The target is the N-terminal domain of a bifunctional DNA primase/polymerase from Streptomyces. Its site is a patch of strands, rich in leucine and bordered by loops that carry charged and polar groups.

Target sequence: MSNASQADSVWSGRLEPDQATRDTWSSSPHSTVLVGCGLEWDAIVIAPLERGLAALSRLGLPMDRGYPVLADYVRQELIVHVPAGTARRCTAQGTRSLTTGSWLLVPAGQRGSICATWLSIPHHTRLRFVDPGELSDALRQVDQTGAASHASLLPPP

Starting minibinder, 77 residues: MSERMKKVLKRIEELRKELANASSEKRMEEIFKLVVEYGLNLPEIIFAYAIINNVASISKEENEELLDFIEKKLKEL

In silico complex, binder last:
């Protein structure tokens, strides 16, 4: 039966941490890990958060299928993981590409904090990514429809 | 986990709380003090930055700005 320790090793095991590193992650205040972008994945940062949520809704992605999606409620940003090397394919205005030289501080398992909360947790056996081109198209469609109608559906964490 | 890292993590968490309403300049100065006091390496500097600023993402530009600041301050010593 899985628990927080098993969940930590499932997804974060892809970083091949030694035991001392795993102990450090489990002992940190938020059980967080620092991950460089550009090797295992890139990411797209979408602001404001509700705009990103509306785009994901348009894509109809099942949130239980291991598409890594992270919320930063402090900055009000959505962080969507995409395949390594592909972040530039998202050309929508008001996004930032995180690739080589960028970093993410993410929950090692299912726990999170207000600045780093998994909305869709990566699975160890079914790591899937959002397609950045489809994300870009969805964002443009959200912008054209005046995404203000979605703002009232995003309560603070 | 080493005794050094226990002290570093504890100090980082204290600073996150103490600097919650501080300017970005004050946060950068305090990160520099940690670098000097504990001999932080690059991943440790970036980790401290993320925790103290309470952020999940650090862009390449933010990372370069952080490291440029640290380098400049080290030269002033």
């Amino acid at each position: 039966m899985s628990n927080a320790s098993q969940a930590d090793s499932v997804w974060s095991g892809r970083l091949e941490p030694d035991q001392a590193t795993r102990d450090t992650w489990s002992s940190s205040p938020h059980s967080t890990v620092l991950v460089g972008c550009g090797l295992e994945w890139d990411a797209i940062v979408i602001a404001p958060l509700e705009r990103g949520l509306a785009a994901l809704s348009r894509l109809g992605l099942p949130m239980d299928r291991g598409y890594p999606v992270l919320a930063d409620y402090v900055r009000q940003e959505l962080i969507v993981h995409v395949p390594a090397g592909t972040a530039r394919r998202c050309t929508a205005q008001g996004t930032r590409s995180l690739t080589t030289g960028s970093w993410l501080l993410v929950p090692a398992g299912q726990r999170g904090s207000i600045c780093a909360t998994w909305l869709s947790i990566p699975h160890h056996t079914r790591l899937r990514f959002v397609d950045p081109g489809e994300l870009s198209d969805a964002l443009r469609q959200v912008d054209q429809t005046g995404a203000a109608s979605h703002a009232s559906l995003l309560p603070p964490p | 986990m080493s005794e050094r890292m226990k002290k570093v993590l504890k100090r980082i968490e204290e600073l996150r709380k103490e600097l919650a309403n501080a300017s970005s300049e004050k946060r950068m100065e305090e990160i520099f003090k940690l670098v000097v006091e504990y001999g932080l390496n690059l991943p440790e500097i970036i980790f401290a930055y993320a925790i103290i600023n309470n952020v999940a993402s650090i862009s390449k530009e933010e990372n370069e700005e952080l490291l440029d600041f640290i380098e400049k301050k080290l030269k002033e010593l």

The binder's third helix lies against target Leu34, Trp103 and Leu105, and the following loop pairs its backbone with the Trp103–Leu105 strand. Every structure and binding effect here comes from computation rather than experiment. Swaps are always in the binder, and each variant is compared with the current lead, initially the starting design.

With Ser57→Leu + Ser59→Tyr, computed binding goes down. Leu57 reaches target Val45, Leu98 and Leu104, and Tyr59 rests against Arg96 and Leu98, but the hydrogen bonds from Ser57 to target Arg75 disappear. The added nonpolar contact may not repay that loss.

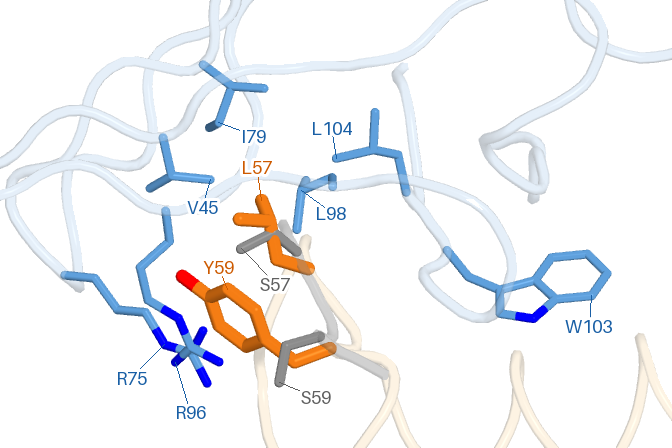
Ser57→Leu + Ser59→Tyr near target Arg75, Arg96 and Leu98, with old side chains gray, new ones orange and target residues blue. In every panel, a dashed line is a polar contact in that particular model; some don't hold up in repeat predictions, and the text doesn't count them.

Glu13→Gln + Pro43→Ile + Phe47→Leu + Ala56→Phe also lowers computed binding. Ile43 meets target Trp103, but Leu47 trades Leu105 for Leu34. Phe56 keeps its backbone pairing with Leu105 while losing the hydrogen bond to Asp72. Either loss could matter.

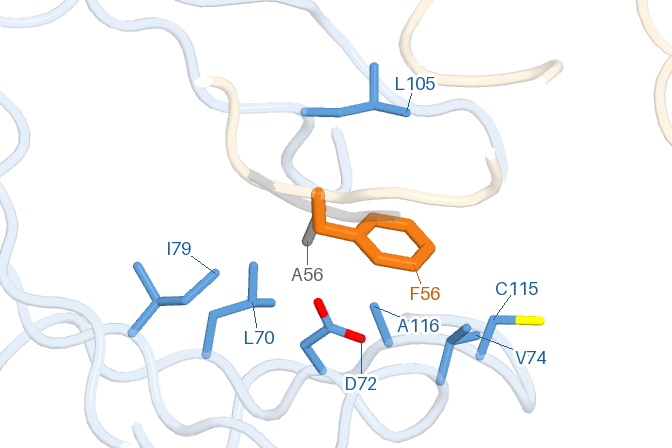
Ala56→Phe among target Asp72, Leu105, Cys115 and Ala116.

For Ile51→Val + Ser57→Asn, computed binding falls sharply, and no reliable complex is predicted. In the lead, Ile51 touches target Leu105 and Ser57 bonds to Arg75. Asparagine is polar too, so polarity alone may not suffice at 57, though the shorter valine could share the blame.

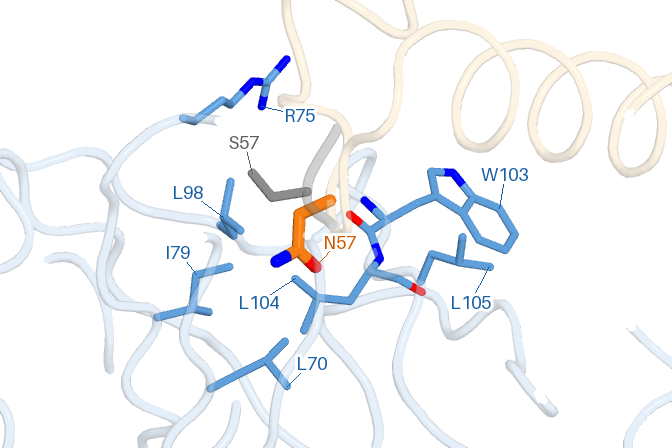
Ser57→Asn near target Arg75 and Leu104, laid onto the earlier design's pose.

Phe47→Tyr + Ser59→Asp sends computed binding up, and this variant becomes the current lead. Tyr47 keeps target Leu105, adds Leu34 and hydrogen-bonds to Ser28. Where Ser59 only grazed the target, Asp59 forms a salt bridge with Arg96. Both swaps plausibly help by adding a polar partner while preserving existing contacts.

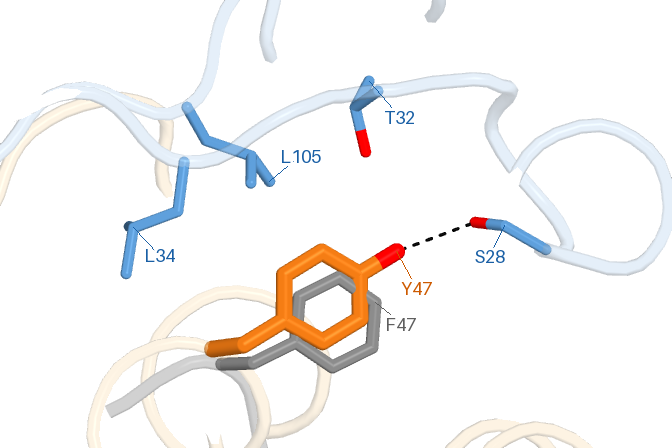
Phe47→Tyr beside target Ser28, Leu34 and Leu105.

Arg16→Thr + Ala50→Arg brings a large drop in computed binding, leaving the binder's placement uncertain. Arg16 only brushes target His30 in the lead, whereas Ala50 sits against Leu105. A long, charged side chain probably fits poorly on that nonpolar surface.

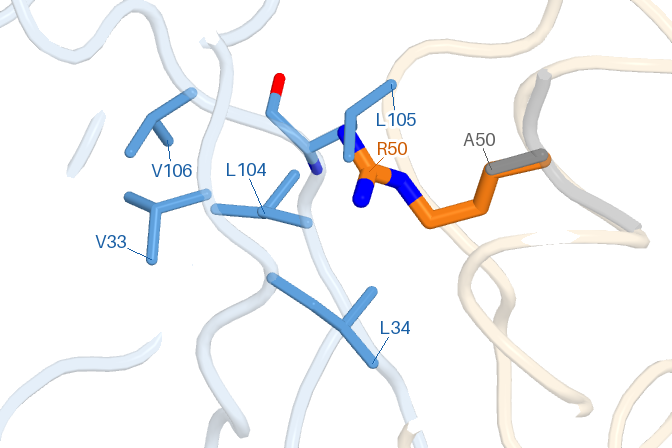
Ala50→Arg near target Leu34 and Leu105, laid onto the earlier design's pose.

With Pro43→Arg + Ile46→Ala, computed binding goes up, and both swaps join the lead. Pro43 hardly reached target Leu34; Arg43 hydrogen-bonds to its backbone and lies against Trp103. Ala46 keeps Trp103 but gives up Leu34, perhaps making room for the arginine. The bond from Tyr47 to Ser28 is lost, so it appears dispensable.

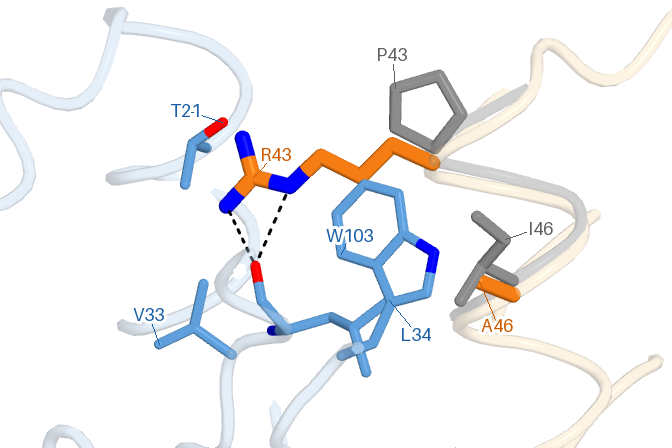
Pro43→Arg + Ile46→Ala beside target Leu34 and Trp103.

Computed binding goes far down with Arg43→Met + Tyr47→Gly + Lys60→Arg + Asn63→Ser, and no dependable pose emerges. Methionine cannot make the arginine's hydrogen bond, and glycine removes the ring covering target Leu34 and Leu105. Lys60 and Asn63, which hold the target's Gly101 loop, change too, so no single cause stands out.

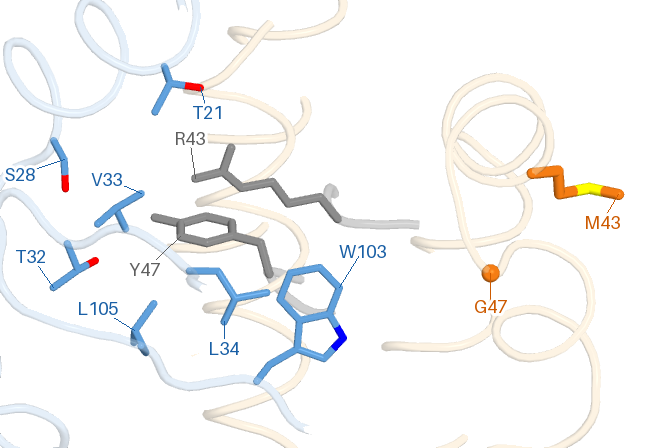
Arg43→Met + Tyr47→Gly near target Leu34, Trp103 and Leu105, laid onto the earlier design's pose.

Met1→Asn + Arg43→Leu + Asn54→Ile + Glu62→Asp likewise cuts computed binding steeply, with no trustworthy complex to inspect. Leucine cannot donate a side-chain hydrogen bond to target Leu34, and the shorter aspartate may miss Arg75 and Arg96, the partners of Glu62. The other swaps disturb contacts with Thr24, Val74 and Cys115.

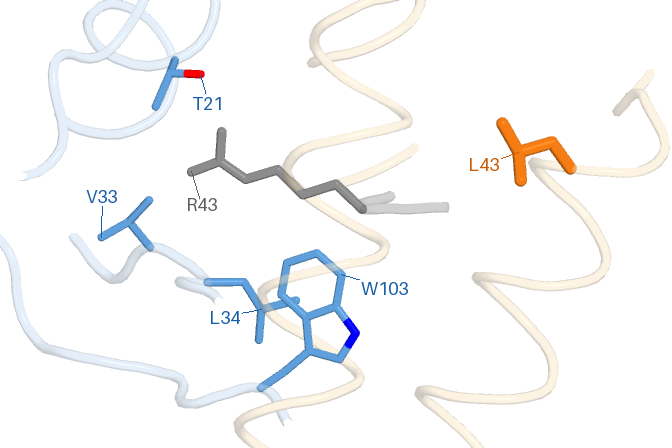
Arg43→Leu near target Leu34 and Trp103, laid onto the earlier design's pose.

Under Arg43→Glu + Asn54→Gly, computed binding goes down. Glu43 still touches target Trp103 but loses the bond to the Leu34 backbone, as expected when an acceptor replaces a donor. Gly54 largely lets go of Val74 and Cys115.

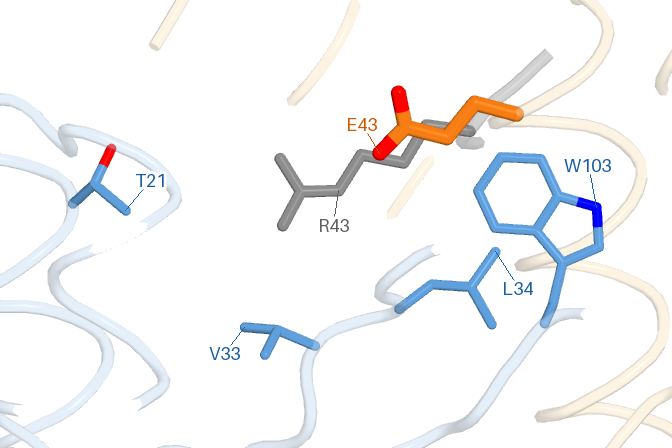
Arg43→Glu beside target Leu34 and Trp103.

Leu9→Met + Arg43→Phe + Ala50→Tyr + Asn54→Gln drives computed binding far down, and the pose becomes unreliable. Phenylalanine lacks the arginine's donors, while tyrosine adds bulk where Ala50 meets target Leu105. Either could be responsible, as could the changes facing Thr24, Val74 and Cys115.

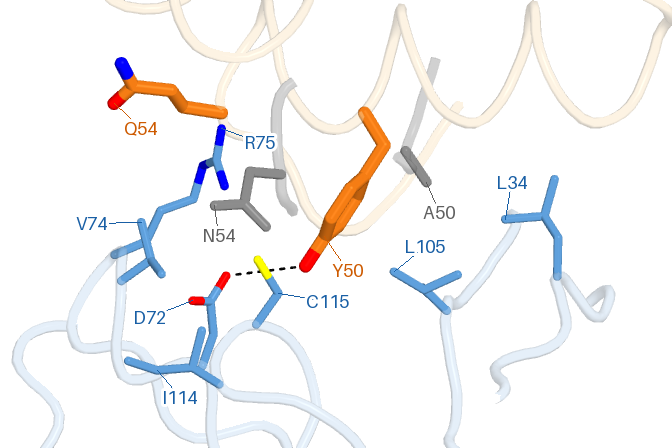
Ala50→Tyr + Asn54→Gln near target Leu34, Val74, Leu105 and Cys115.

With Arg27→Lys + Glu37→Lys + Tyr38→Phe + Leu42→Glu, computed binding goes up, and this becomes the current lead. The first three swaps lie in the second helix and make no lasting target contact before or after. Leu42 skimmed target Trp103, and Glu42 stays clear. The contacts do not explain the gain.

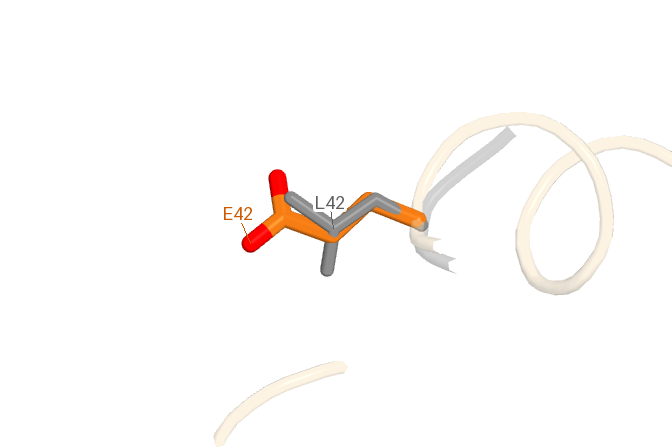
Leu42→Glu, with no target residue close enough to be drawn.

Glu13→Ile + Ala56→Leu lowers computed binding greatly and yields no credible placement. Glu13 is peripheral, but Ala56 nestles against target Asp72 and Ala116 while its backbone bonds to Asp72 and Leu105. Together with the earlier phenylalanine, this suggests that larger side chains disturb a snug site, although both variants also changed position 13.

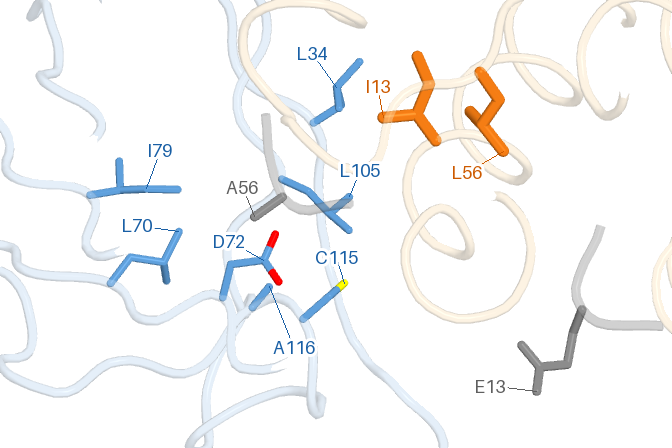
Ala56→Leu + Glu13→Ile with target Leu34, Asp72, Leu105 and Ala116, laid onto the earlier design's pose.

For Ala50→Tyr + Asn54→Phe, computed binding goes far down. Tyr50 leaves target Leu105 for Leu34 and Trp103, even bonding to the tryptophan's backbone, and Phe54 adds Val74 to its Cys115 contact. Meanwhile, binder Asn63 no longer rests against Trp103. The new rings may strain the fit despite their extra contacts.

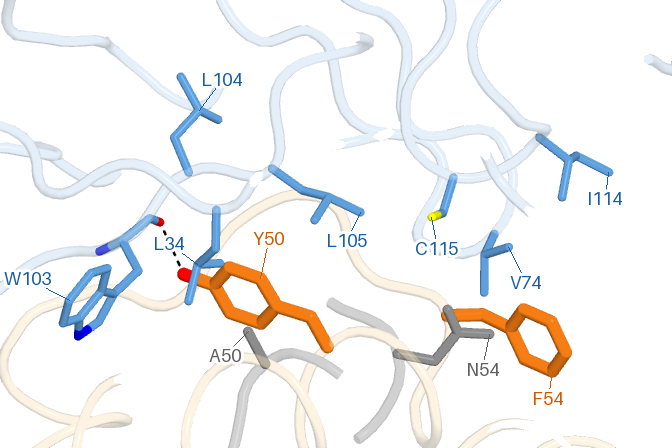
Ala50→Tyr + Asn54→Phe among target Leu34, Val74, Trp103 and Cys115.

Arg43→Lys + Asn63→Leu reduces computed binding. Lys43 retains the positive charge and still touches target Leu34 and Trp103, yet misses the backbone hydrogen bond, so arginine's shape may matter. Leu63 forfeits the asparagine's hydrogen bonds to Trp103 and the Gly101 backbone.

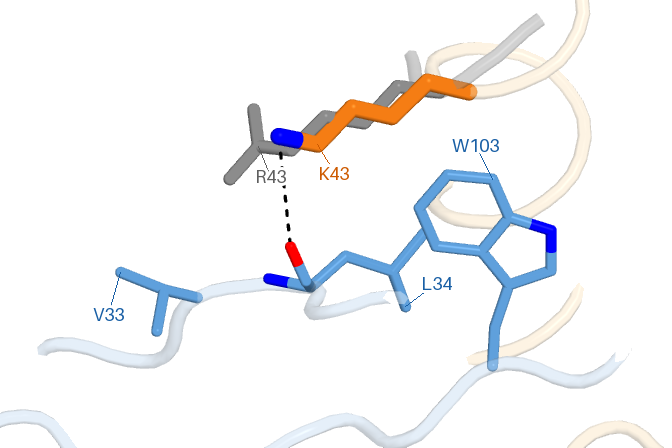
Arg43→Lys beside target Val33, Leu34 and Trp103.

Computed binding also goes down with Glu62→Gln + Asn63→Val. Neutral Gln62 loses the salt bridge to target Arg75, and Val63 cannot replace the hydrogen bonds to Gly101 and Trp103. Binder Ser57 also loses its backbone bond to Arg75 and its contact with Leu98, suggesting that these neighbouring interactions support one another.

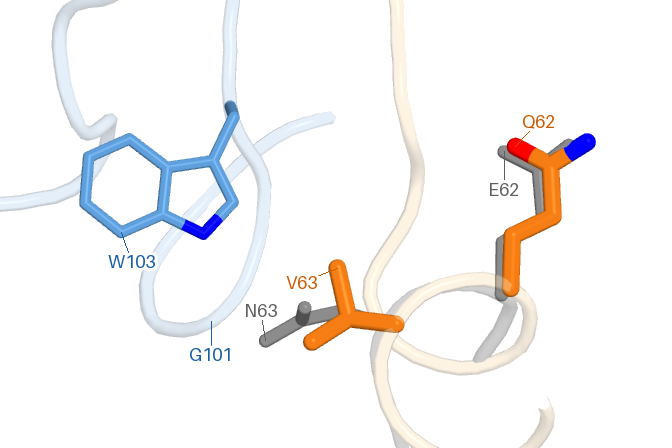
Glu62→Gln + Asn63→Val with target Gly101 and Trp103, the old binder laid onto the new pose.

With Ile51→Lys + Ile58→Val, computed binding goes down. Lys51 still reaches target Leu105, but brings a charge near a nonpolar patch. Val58 keeps its backbone pairing with Trp103 while losing the close fit against it. Either swap may weaken the hydrophobic contact.

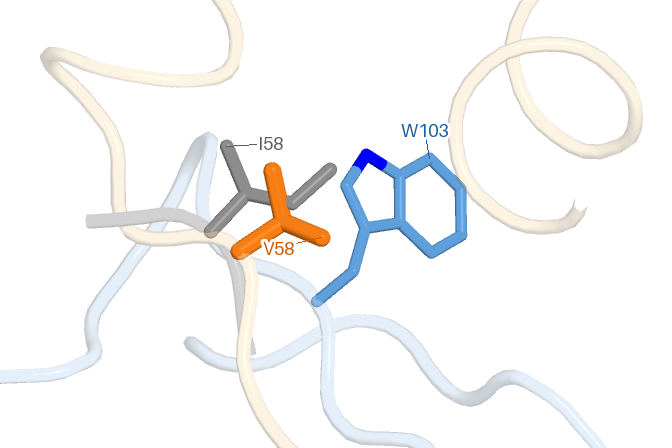
Ile58→Val beside target Trp103.

The best design is therefore the lead completed by Arg27→Lys + Glu37→Lys + Tyr38→Phe + Leu42→Glu, which also carries Phe47→Tyr + Ser59→Asp and Pro43→Arg + Ile46→Ala. Its computed binding is far above the start, and its interface is predicted with confidence.

Final sequence: MSERMKKVLKRIEELRKELANASSEKKMEEIFKLVVKFGLNEREIAYAYAIINNVASIDKEENEELLDFIEKKLKEL

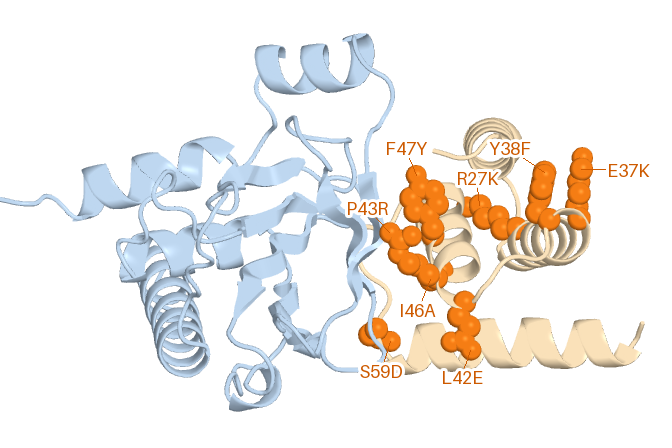
The whole final complex, with the target pale blue, the binder pale orange and side chains that differ from the start as orange spheres.

Since every variant combines swaps, the preferences at single positions remain inferences. The predictions favor a closely fitted nonpolar face over target Leu34, Trp103 and Leu105: an aromatic ring at binder position 47, alanine at 46 and 50, and isoleucine at 51. In the loop, they favor small Ala56 and hydrophobic Ile58, whose backbones pair with the target strand, and Asn54 against Cys115.

Around this core, they favor specific polar partners: Arg43 for the target's Leu34 backbone, Ser57 and Glu62 for Arg75, Asp59 for Arg96, and Asn63 for Gly101 and Trp103. They disfavor bulk at 50 or 56, stripping the ring from 47, and trading these hydrogen bonds and salt bridges for extra nonpolar contact.